# Recognizing a mercury-binding protein with a helical minibinder

A cysteine, one of a closely spaced pair that captures mercury, marks the site studied here on the periplasmic mercury ion-binding protein from Vibrionaceae. The binder is a helical miniprotein of 64 residues.

Target sequence: MKRLALALFSVVFLNSVSAKEQVVELDIPTMTCPVCPLTIKAALKKVEGVSNVETSLDDKLARVTFDDEITDIASIEKSTAEAGYPSTAKQRNNNE

Starting binder: GNKKMKKEELKKEIKPLIDMARNLGMEELAAAAEAFMEKADDEEDMEEFVETMKKEIMEAMKKS

A model of the two together, with the target as the first chain:
């Protein structure tokens, strides 16, 4: 009885614990025009769980802040691709 | 409400800009604008888009 009650309490507690905001950088080689960042932002803002989008036309880069309990990198990449801007997530500096 | 009506008015402003971009051969700009209209839901973003697109079209006309 006590062990079952402790397990239920722990599960509820864990479900309420973390907004795990993550940041991913997307390389977007087709971001070549001054309006491109705006279209990319609009697409990314439609993804549930995305809380912030920063774009750089000069770097062809989007920095996306998201809740990894609601969405994931694959969904984020899909959103930009559907808007016409295929992207590749960059997790670390790997010679690019 | 009122924000939905203004958003629709801004989208109506973008449509003729798409036509102008295509007439100038600016297909990338036209495609970006069509995608923007489909995804956009923020009035400030729409205002910024309209202003930026107008600048792009004006610069292209100056170069010709």
């Amino acid at each position: 009885m006590k062990r079952l009650a402790l397990a239920l309490f722990s599960v509820v507690f864990l479900n309420s614990v973390s907004a795990k905001e993550q940041v991913v950088e997307l390389d977007i080689p087709t971001m070549t025009c001054p309006v491109c960042p705006l279209t990319i932002k609009a697409a990314l803002k439609k993804v549930e769980g995305v809380s912030n989008v920063e774009t750089s036309l000069d770097d062809k880069l989007a920095r996306v802040t998201f809740d990894d309990e609601i969405t994931d990198i694959a969904s984020i990449e899909k959103s930009t691709a559907e808007a016409g801007y295929p992207s590749t997530a960059k997790q670390r500096n790997n010679n690019e | 409400g009122n924000k939905k009506m203004k958003k629709e008015e801004l989208k109506k402003e973008i449509k003729p800009l798409i036509d102008m971009a295509r007439n100038l051969g600016m297909e990338e700009l036209a495609a970006a604008a069509e995608a923007f209209m489909e995804k956009a839901d923020d009035e400030e973003d729409m205002e910024e888009f309209v202003e930026t697109m107008k600048k792009e079209i004006m610069e292209a006309m100056k170069k010709s």

All structures and effects described here are predictions, with no binding measurements behind them.

At the start, the binder's second helix lies against target Val35, Leu38, Thr39, Ala42 and their neighbors, while its third helix meets target Pro34, Val35, Leu38 and Lys45. Each variant is built on and compared with the best design so far, called the reference. Substitutions always refer to the binder.

## 1. Ala35Val/Phe49Met

Ala35Val/Phe49Met is predicted to stabilize the complex and becomes the reference. In helix 2, valine keeps alanine's contact with target Ala83 and also reaches Thr39. In helix 3, methionine takes over phenylalanine's contacts with target Val35 and Leu38. Either the added packing or a more flexible fit could account for the gain.

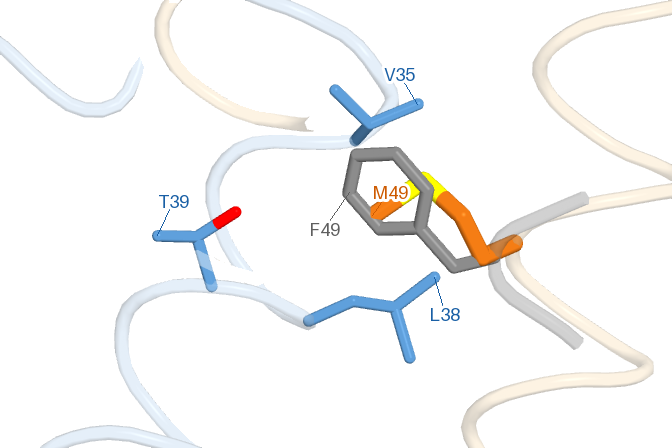
Phe49Met beside target Val35, Leu38 and Thr39, with the old side chain gray, the new one orange and target residues blue. Only one of the repeated predictions is pictured each time, with dashes for its possible hydrogen bonds; some don't hold up in repeat predictions, and the text doesn't count them.

## 2. Asp45Gln/Glu48Met

Asp45Gln/Glu48Met underperforms severely in silico, and the binder cannot be placed reliably. In the reference, these helix 3 residues form a salt bridge to target Lys45 and rest against target Leu38, respectively. Both substitutions remove a negative charge, which may matter near a lysine-bearing surface.

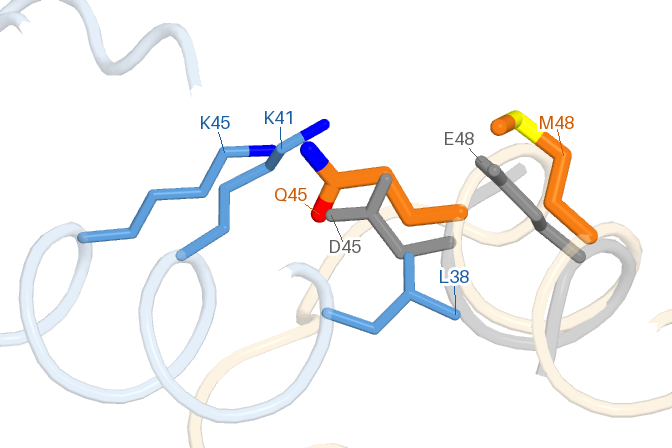
Asp45Gln/Glu48Met overlaid on the reference pose, with target Leu38, Lys41 and Lys45.

## 3. Leu29Met/Lys39Tyr/Glu59Lys

Leu29Met/Lys39Tyr/Glu59Lys leaves predicted binding about level and is not kept. In helix 2, methionine meets target Val35 as leucine does, and tyrosine covers the same target residues as lysine: Ala42, Ala43, Lys46 and Ala83. Binder position 59 makes no lasting contact with either charge.

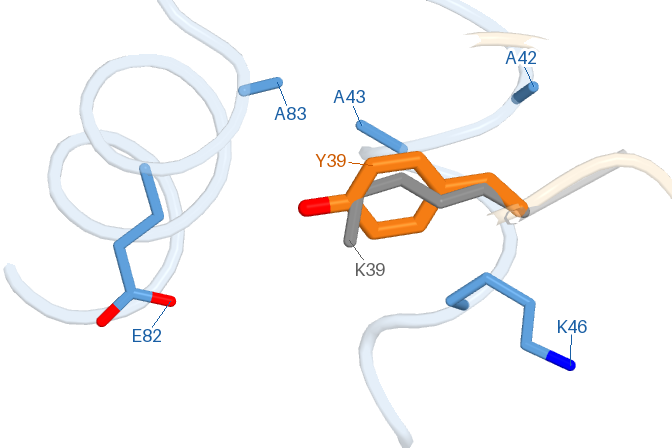
Lys39Tyr among target Ala42, Ala43, Lys46, Glu82 and Ala83.

## 4. Asp42Gln/Glu48Arg/Glu56Asp

By the model, Asp42Gln/Glu48Arg/Glu56Asp is far less likely to bind, and its position on the target is uncertain. The binder loses a loop carboxylate that pairs with target Lys45, reverses a charge beside target Leu38 and shortens a side chain resting on target Pro34. Poorer charge complementarity is a plausible cause.

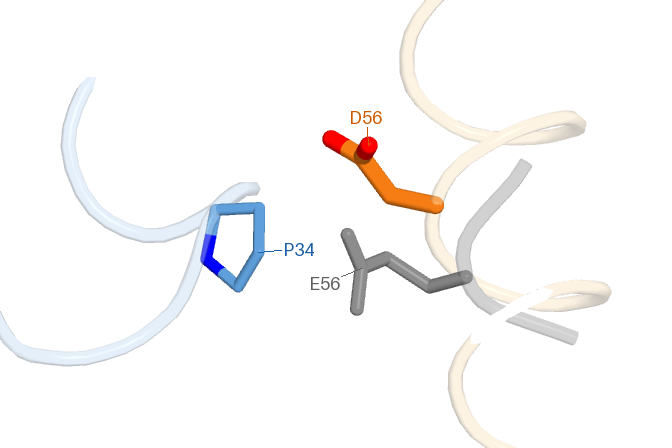
Glu56Asp overlaid on the reference pose, next to target Pro34.

## 5. Phe36Thr/Thr52Trp/Glu56Phe

Phe36Thr/Thr52Trp/Glu56Phe is predicted to destabilize the complex greatly, leaving no dependable arrangement. Threonine replaces a helix 2 ring that spans target Leu38, Thr39 and Ala42, while bulky aromatics enter where helix 3 meets target Pro34 and Val35. The result may be a gap in one place and crowding in another.

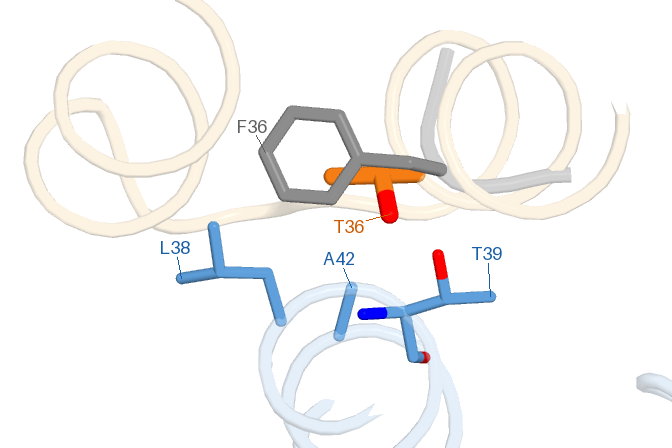
Phe36Thr overlaid on the reference pose, with target Leu38, Thr39 and Ala42.

## 6. Glu28Asp/Ala33Met/Phe36Leu

Glu28Asp/Ala33Met/Phe36Leu underperforms by a wide margin in silico. The binder gains contacts, including a hydrogen bond from Asp28 to target Thr32, packing of Met33 on target Val35 and a salt bridge from Asp41 to target Lys46. However, its Leu36 misses target Ala42 and its Met49 leaves target Leu38. The lost nonpolar packing may outweigh the additions.

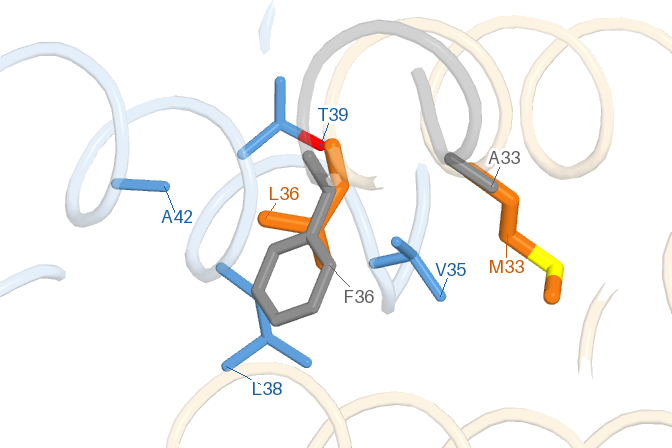
Phe36Leu and Ala33Met with target Val35, Leu38, Thr39 and Ala42.

## 7. Ala32Val/Asp42Ser/Glu48Ile

With Ala32Val/Asp42Ser/Glu48Ile, the design is less likely to bind, by the model. Valine keeps alanine's backbone hydrogen bond to target Thr39 and adds packing against target Cys33, Val35, Cys36 and Thr39. Isoleucine still meets target Leu38, but serine only grazes target Lys45. The lost salt bridge is one possible explanation.

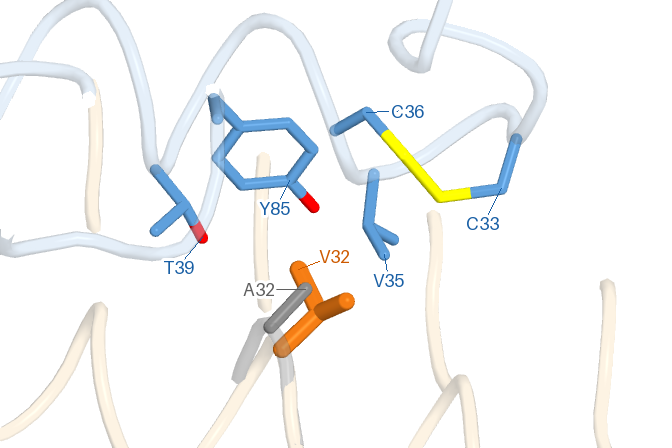
Ala32Val near target Cys33, Val35, Cys36, Thr39 and Tyr85.

## 8. Ala32Ile/Val35Gln/Asp45Tyr

Ala32Ile/Val35Gln/Asp45Tyr is predicted to destabilize the complex sharply, and no trustworthy geometry emerges. Isoleucine adds bulk near target Thr39, glutamine brings a polar amide to the contact with target Thr39 and Ala83, and tyrosine removes a charged partner of target Lys45. Any of these could contribute.

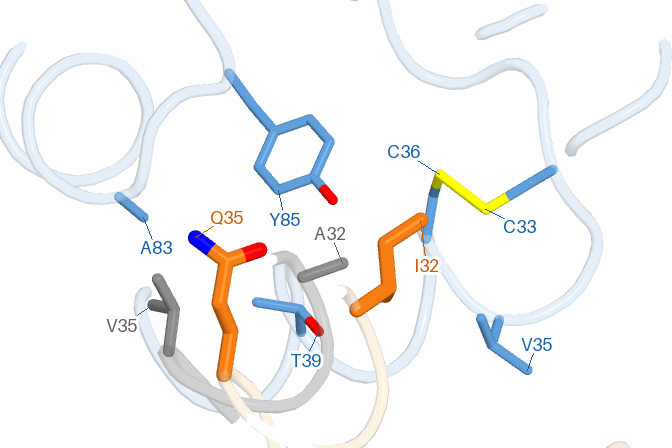
Ala32Ile and Val35Gln with target residues including Cys36, Thr39 and Ala83.

## 9. Glu28Arg/Phe36Ser

In silico, Glu28Arg/Phe36Ser underperforms heavily. Where glutamate just brushes target Thr32, arginine lies against target Cys33 and Cys36. Serine retains target Thr39 but gives up Leu38 and Ala42. Binder Ala32 and Lys39 gain contacts, while binder Asp42 loses its salt bridge and Met49 loses target Leu38, suggesting that the interface shifts.

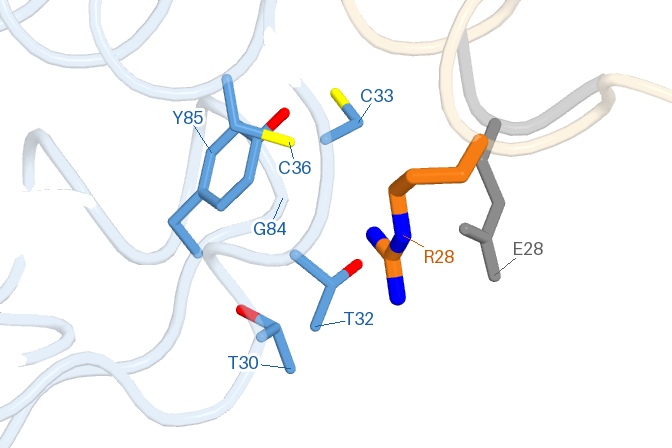
Glu28Arg with target residues including Thr32, Cys33 and Cys36.

## 10. Phe36Trp/Met49Leu/Thr52Met

The model finds Phe36Trp/Met49Leu/Thr52Met much less likely to bind and cannot settle on a placement. The original side chains together cover target Pro34, Val35, Leu38, Thr39 and Ala42. All the replacements are hydrophobic, so this patch appears to require a particular shape as well as nonpolar character.

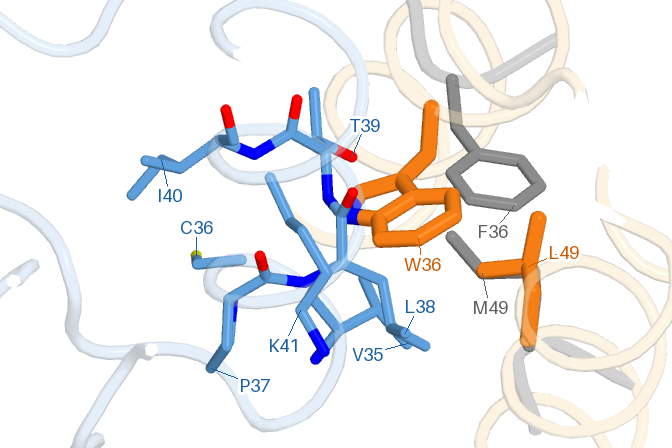
Phe36Trp and Met49Leu overlaid on the reference pose, with target residues including Val35, Leu38 and Thr39.

## 11. Glu43Val/Lys55Arg

Glu43Val/Lys55Arg outperforms the reference in silico, and both substitutions are carried forward. Neither helix 3 position touches the target consistently, before or after, so the contacts do not explain the gain.

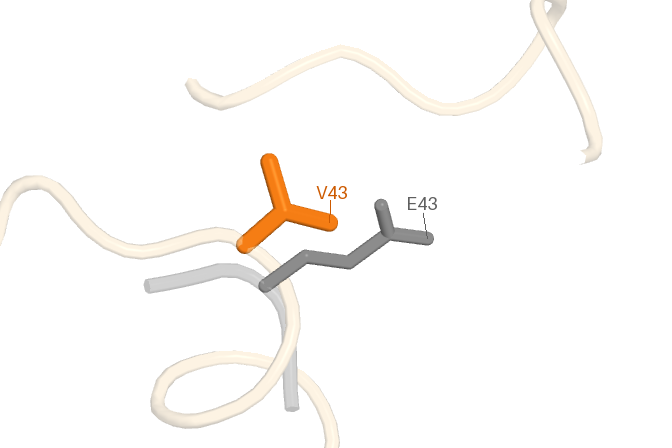
Glu43Val, with no target residue near enough to be drawn.

## 12. Leu29Met/Lys63Ala/Ser64Gln

Leu29Met/Lys63Ala/Ser64Gln is predicted to stabilize the complex and becomes the reference. Methionine preserves leucine's contact with target Val35, and the two C-terminal positions remain without a steady partner. Leu29Met also appears in the neutral variant 3, so it cannot simply take the credit, and the contacts leave the cause open.

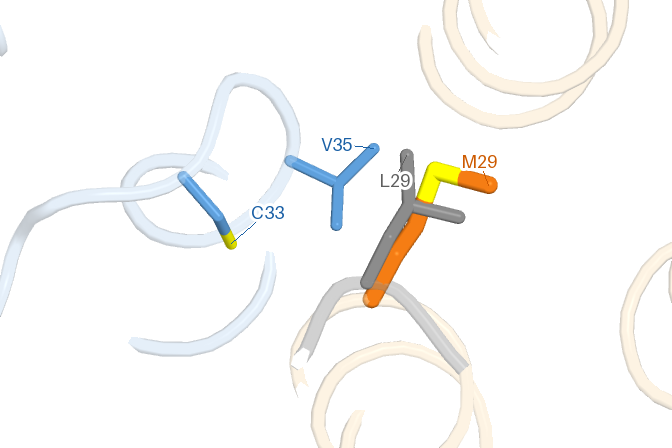
Leu29Met beside target Cys33 and Val35.

## 13. Met29Leu/Ala32Trp/Ala40Trp

Met29Leu/Ala32Trp/Ala40Trp makes binding far less likely, by the model, and yields no reliable complex. Leucine returns to a position that tolerated it earlier. Suspicion therefore falls on the tryptophans, which replace alanines close to target Thr39 and Ala42 and may hold the surfaces apart.

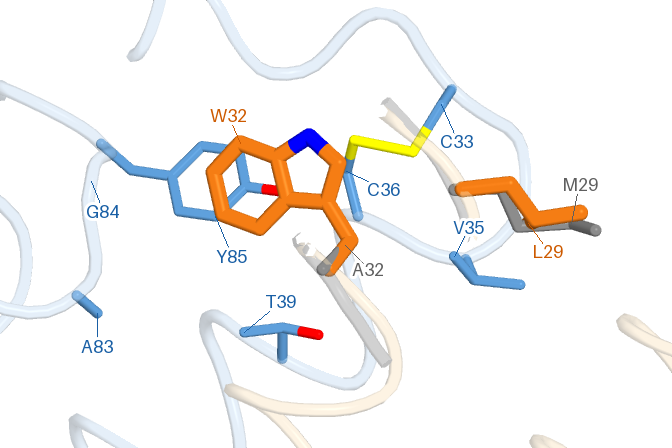
Ala32Trp and Met29Leu overlaid on the reference pose, with target residues including Val35, Cys36 and Thr39.

## 14. Glu9Ala/Lys39Tyr

Glu9Ala/Lys39Tyr roughly matches the reference in silico and is not adopted. Binder position 9, in helix 1, has no steady contact either way. Tyrosine again reproduces lysine's packing against target Ala42, Ala43, Lys46 and Ala83, suggesting that this contact needs hydrocarbon surface more than charge.

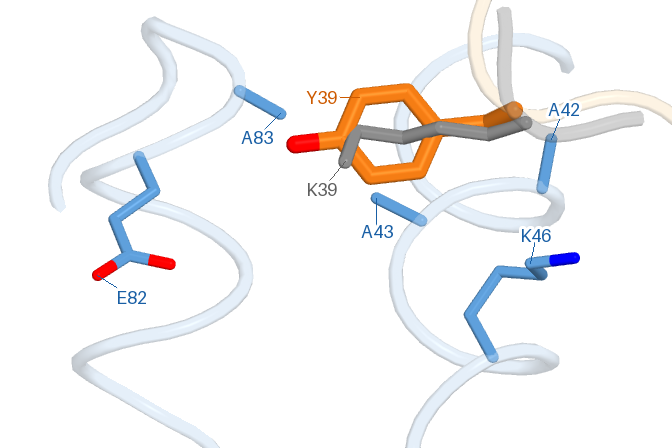
Lys39Tyr with target Ala42, Ala43, Lys46, Glu82 and Ala83.

## 15. Asp45Thr/Glu48Leu

Asp45Thr/Glu48Leu is predicted to destabilize the complex. Leucine maintains glutamate's contact with target Leu38, but threonine only skims target Leu38 and Lys45. Binder Asp42 also disengages, so target Lys45 loses both salt bridges. As in variants 2, 4 and 7, removing acidic groups here appears costly.

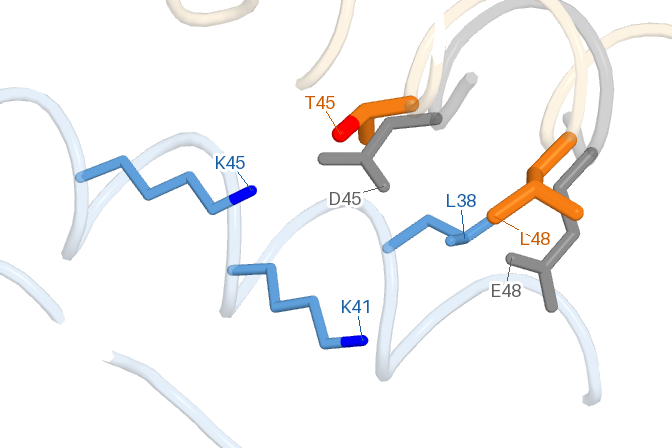
Asp45Thr/Glu48Leu with target Leu38, Lys41 and Lys45.

## 16. Glu28Arg/Phe36Ile

Glu28Arg/Phe36Ile greatly underperforms in silico. In the current reference, binder Glu28 hydrogen-bonds to target Thr32 and touches Cys33; arginine drops that bond and lies against both target cysteines. Isoleucine reaches target Leu38, Thr39 and Ala42, just as phenylalanine does. The missing hydrogen bond, or a branched chain fitting less well than a flat ring, could be responsible.

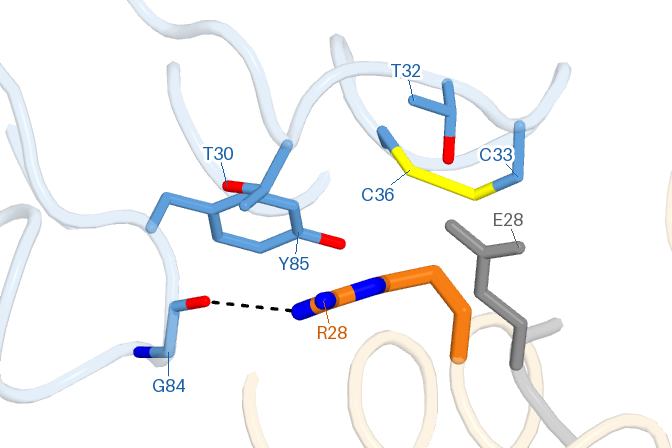
Glu28Arg near target residues including Thr32, Cys33, Cys36 and Tyr85.

## The resulting design

Variant 12 is the best overall and far outperforms the starting binder in silico, with a confidently predicted interface. It carries Leu29Met/Ala35Val/Glu43Val/Phe49Met/Lys55Arg/Lys63Ala/Ser64Gln.

Final binder: GNKKMKKEELKKEIKPLIDMARNLGMEEMAAAAEVFMEKADDVEDMEEMVETMKREIMEAMKAQ

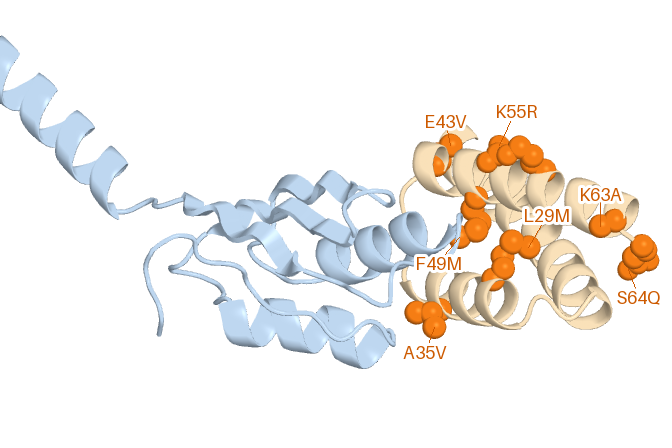
The whole final complex, with the target pale blue, the binder pale orange and side chains that differ from the start as orange spheres.

## What the target asks of a binder

The predictions favor closely fitted nonpolar packing flanked by acidic residues, although every variant combines substitutions, so preferences at single positions are inferences.

On binder helix 2, they favor phenylalanine at 36 against target Leu38, Thr39 and Ala42, a small alanine at 32 and a compact valine at 35. Glu28 adds a hydrogen bond to target Thr32. Binder position 29 accepts methionine or leucine, and 39 accepts lysine or tyrosine.

On helix 3 and the preceding loop, the favored binder sets Met49 against target Val35 and Leu38, Thr52 and Glu56 against target Pro34, and Glu48 against target Leu38. Its Asp42 and Asp45 both pair with target Lys45.

The predictions argue against replacing binder Phe36, enlarging Ala32 or stripping the acids from positions 42, 45 and 48. Extra contact with the target's cysteines does not make up for such changes in any variant that gains it.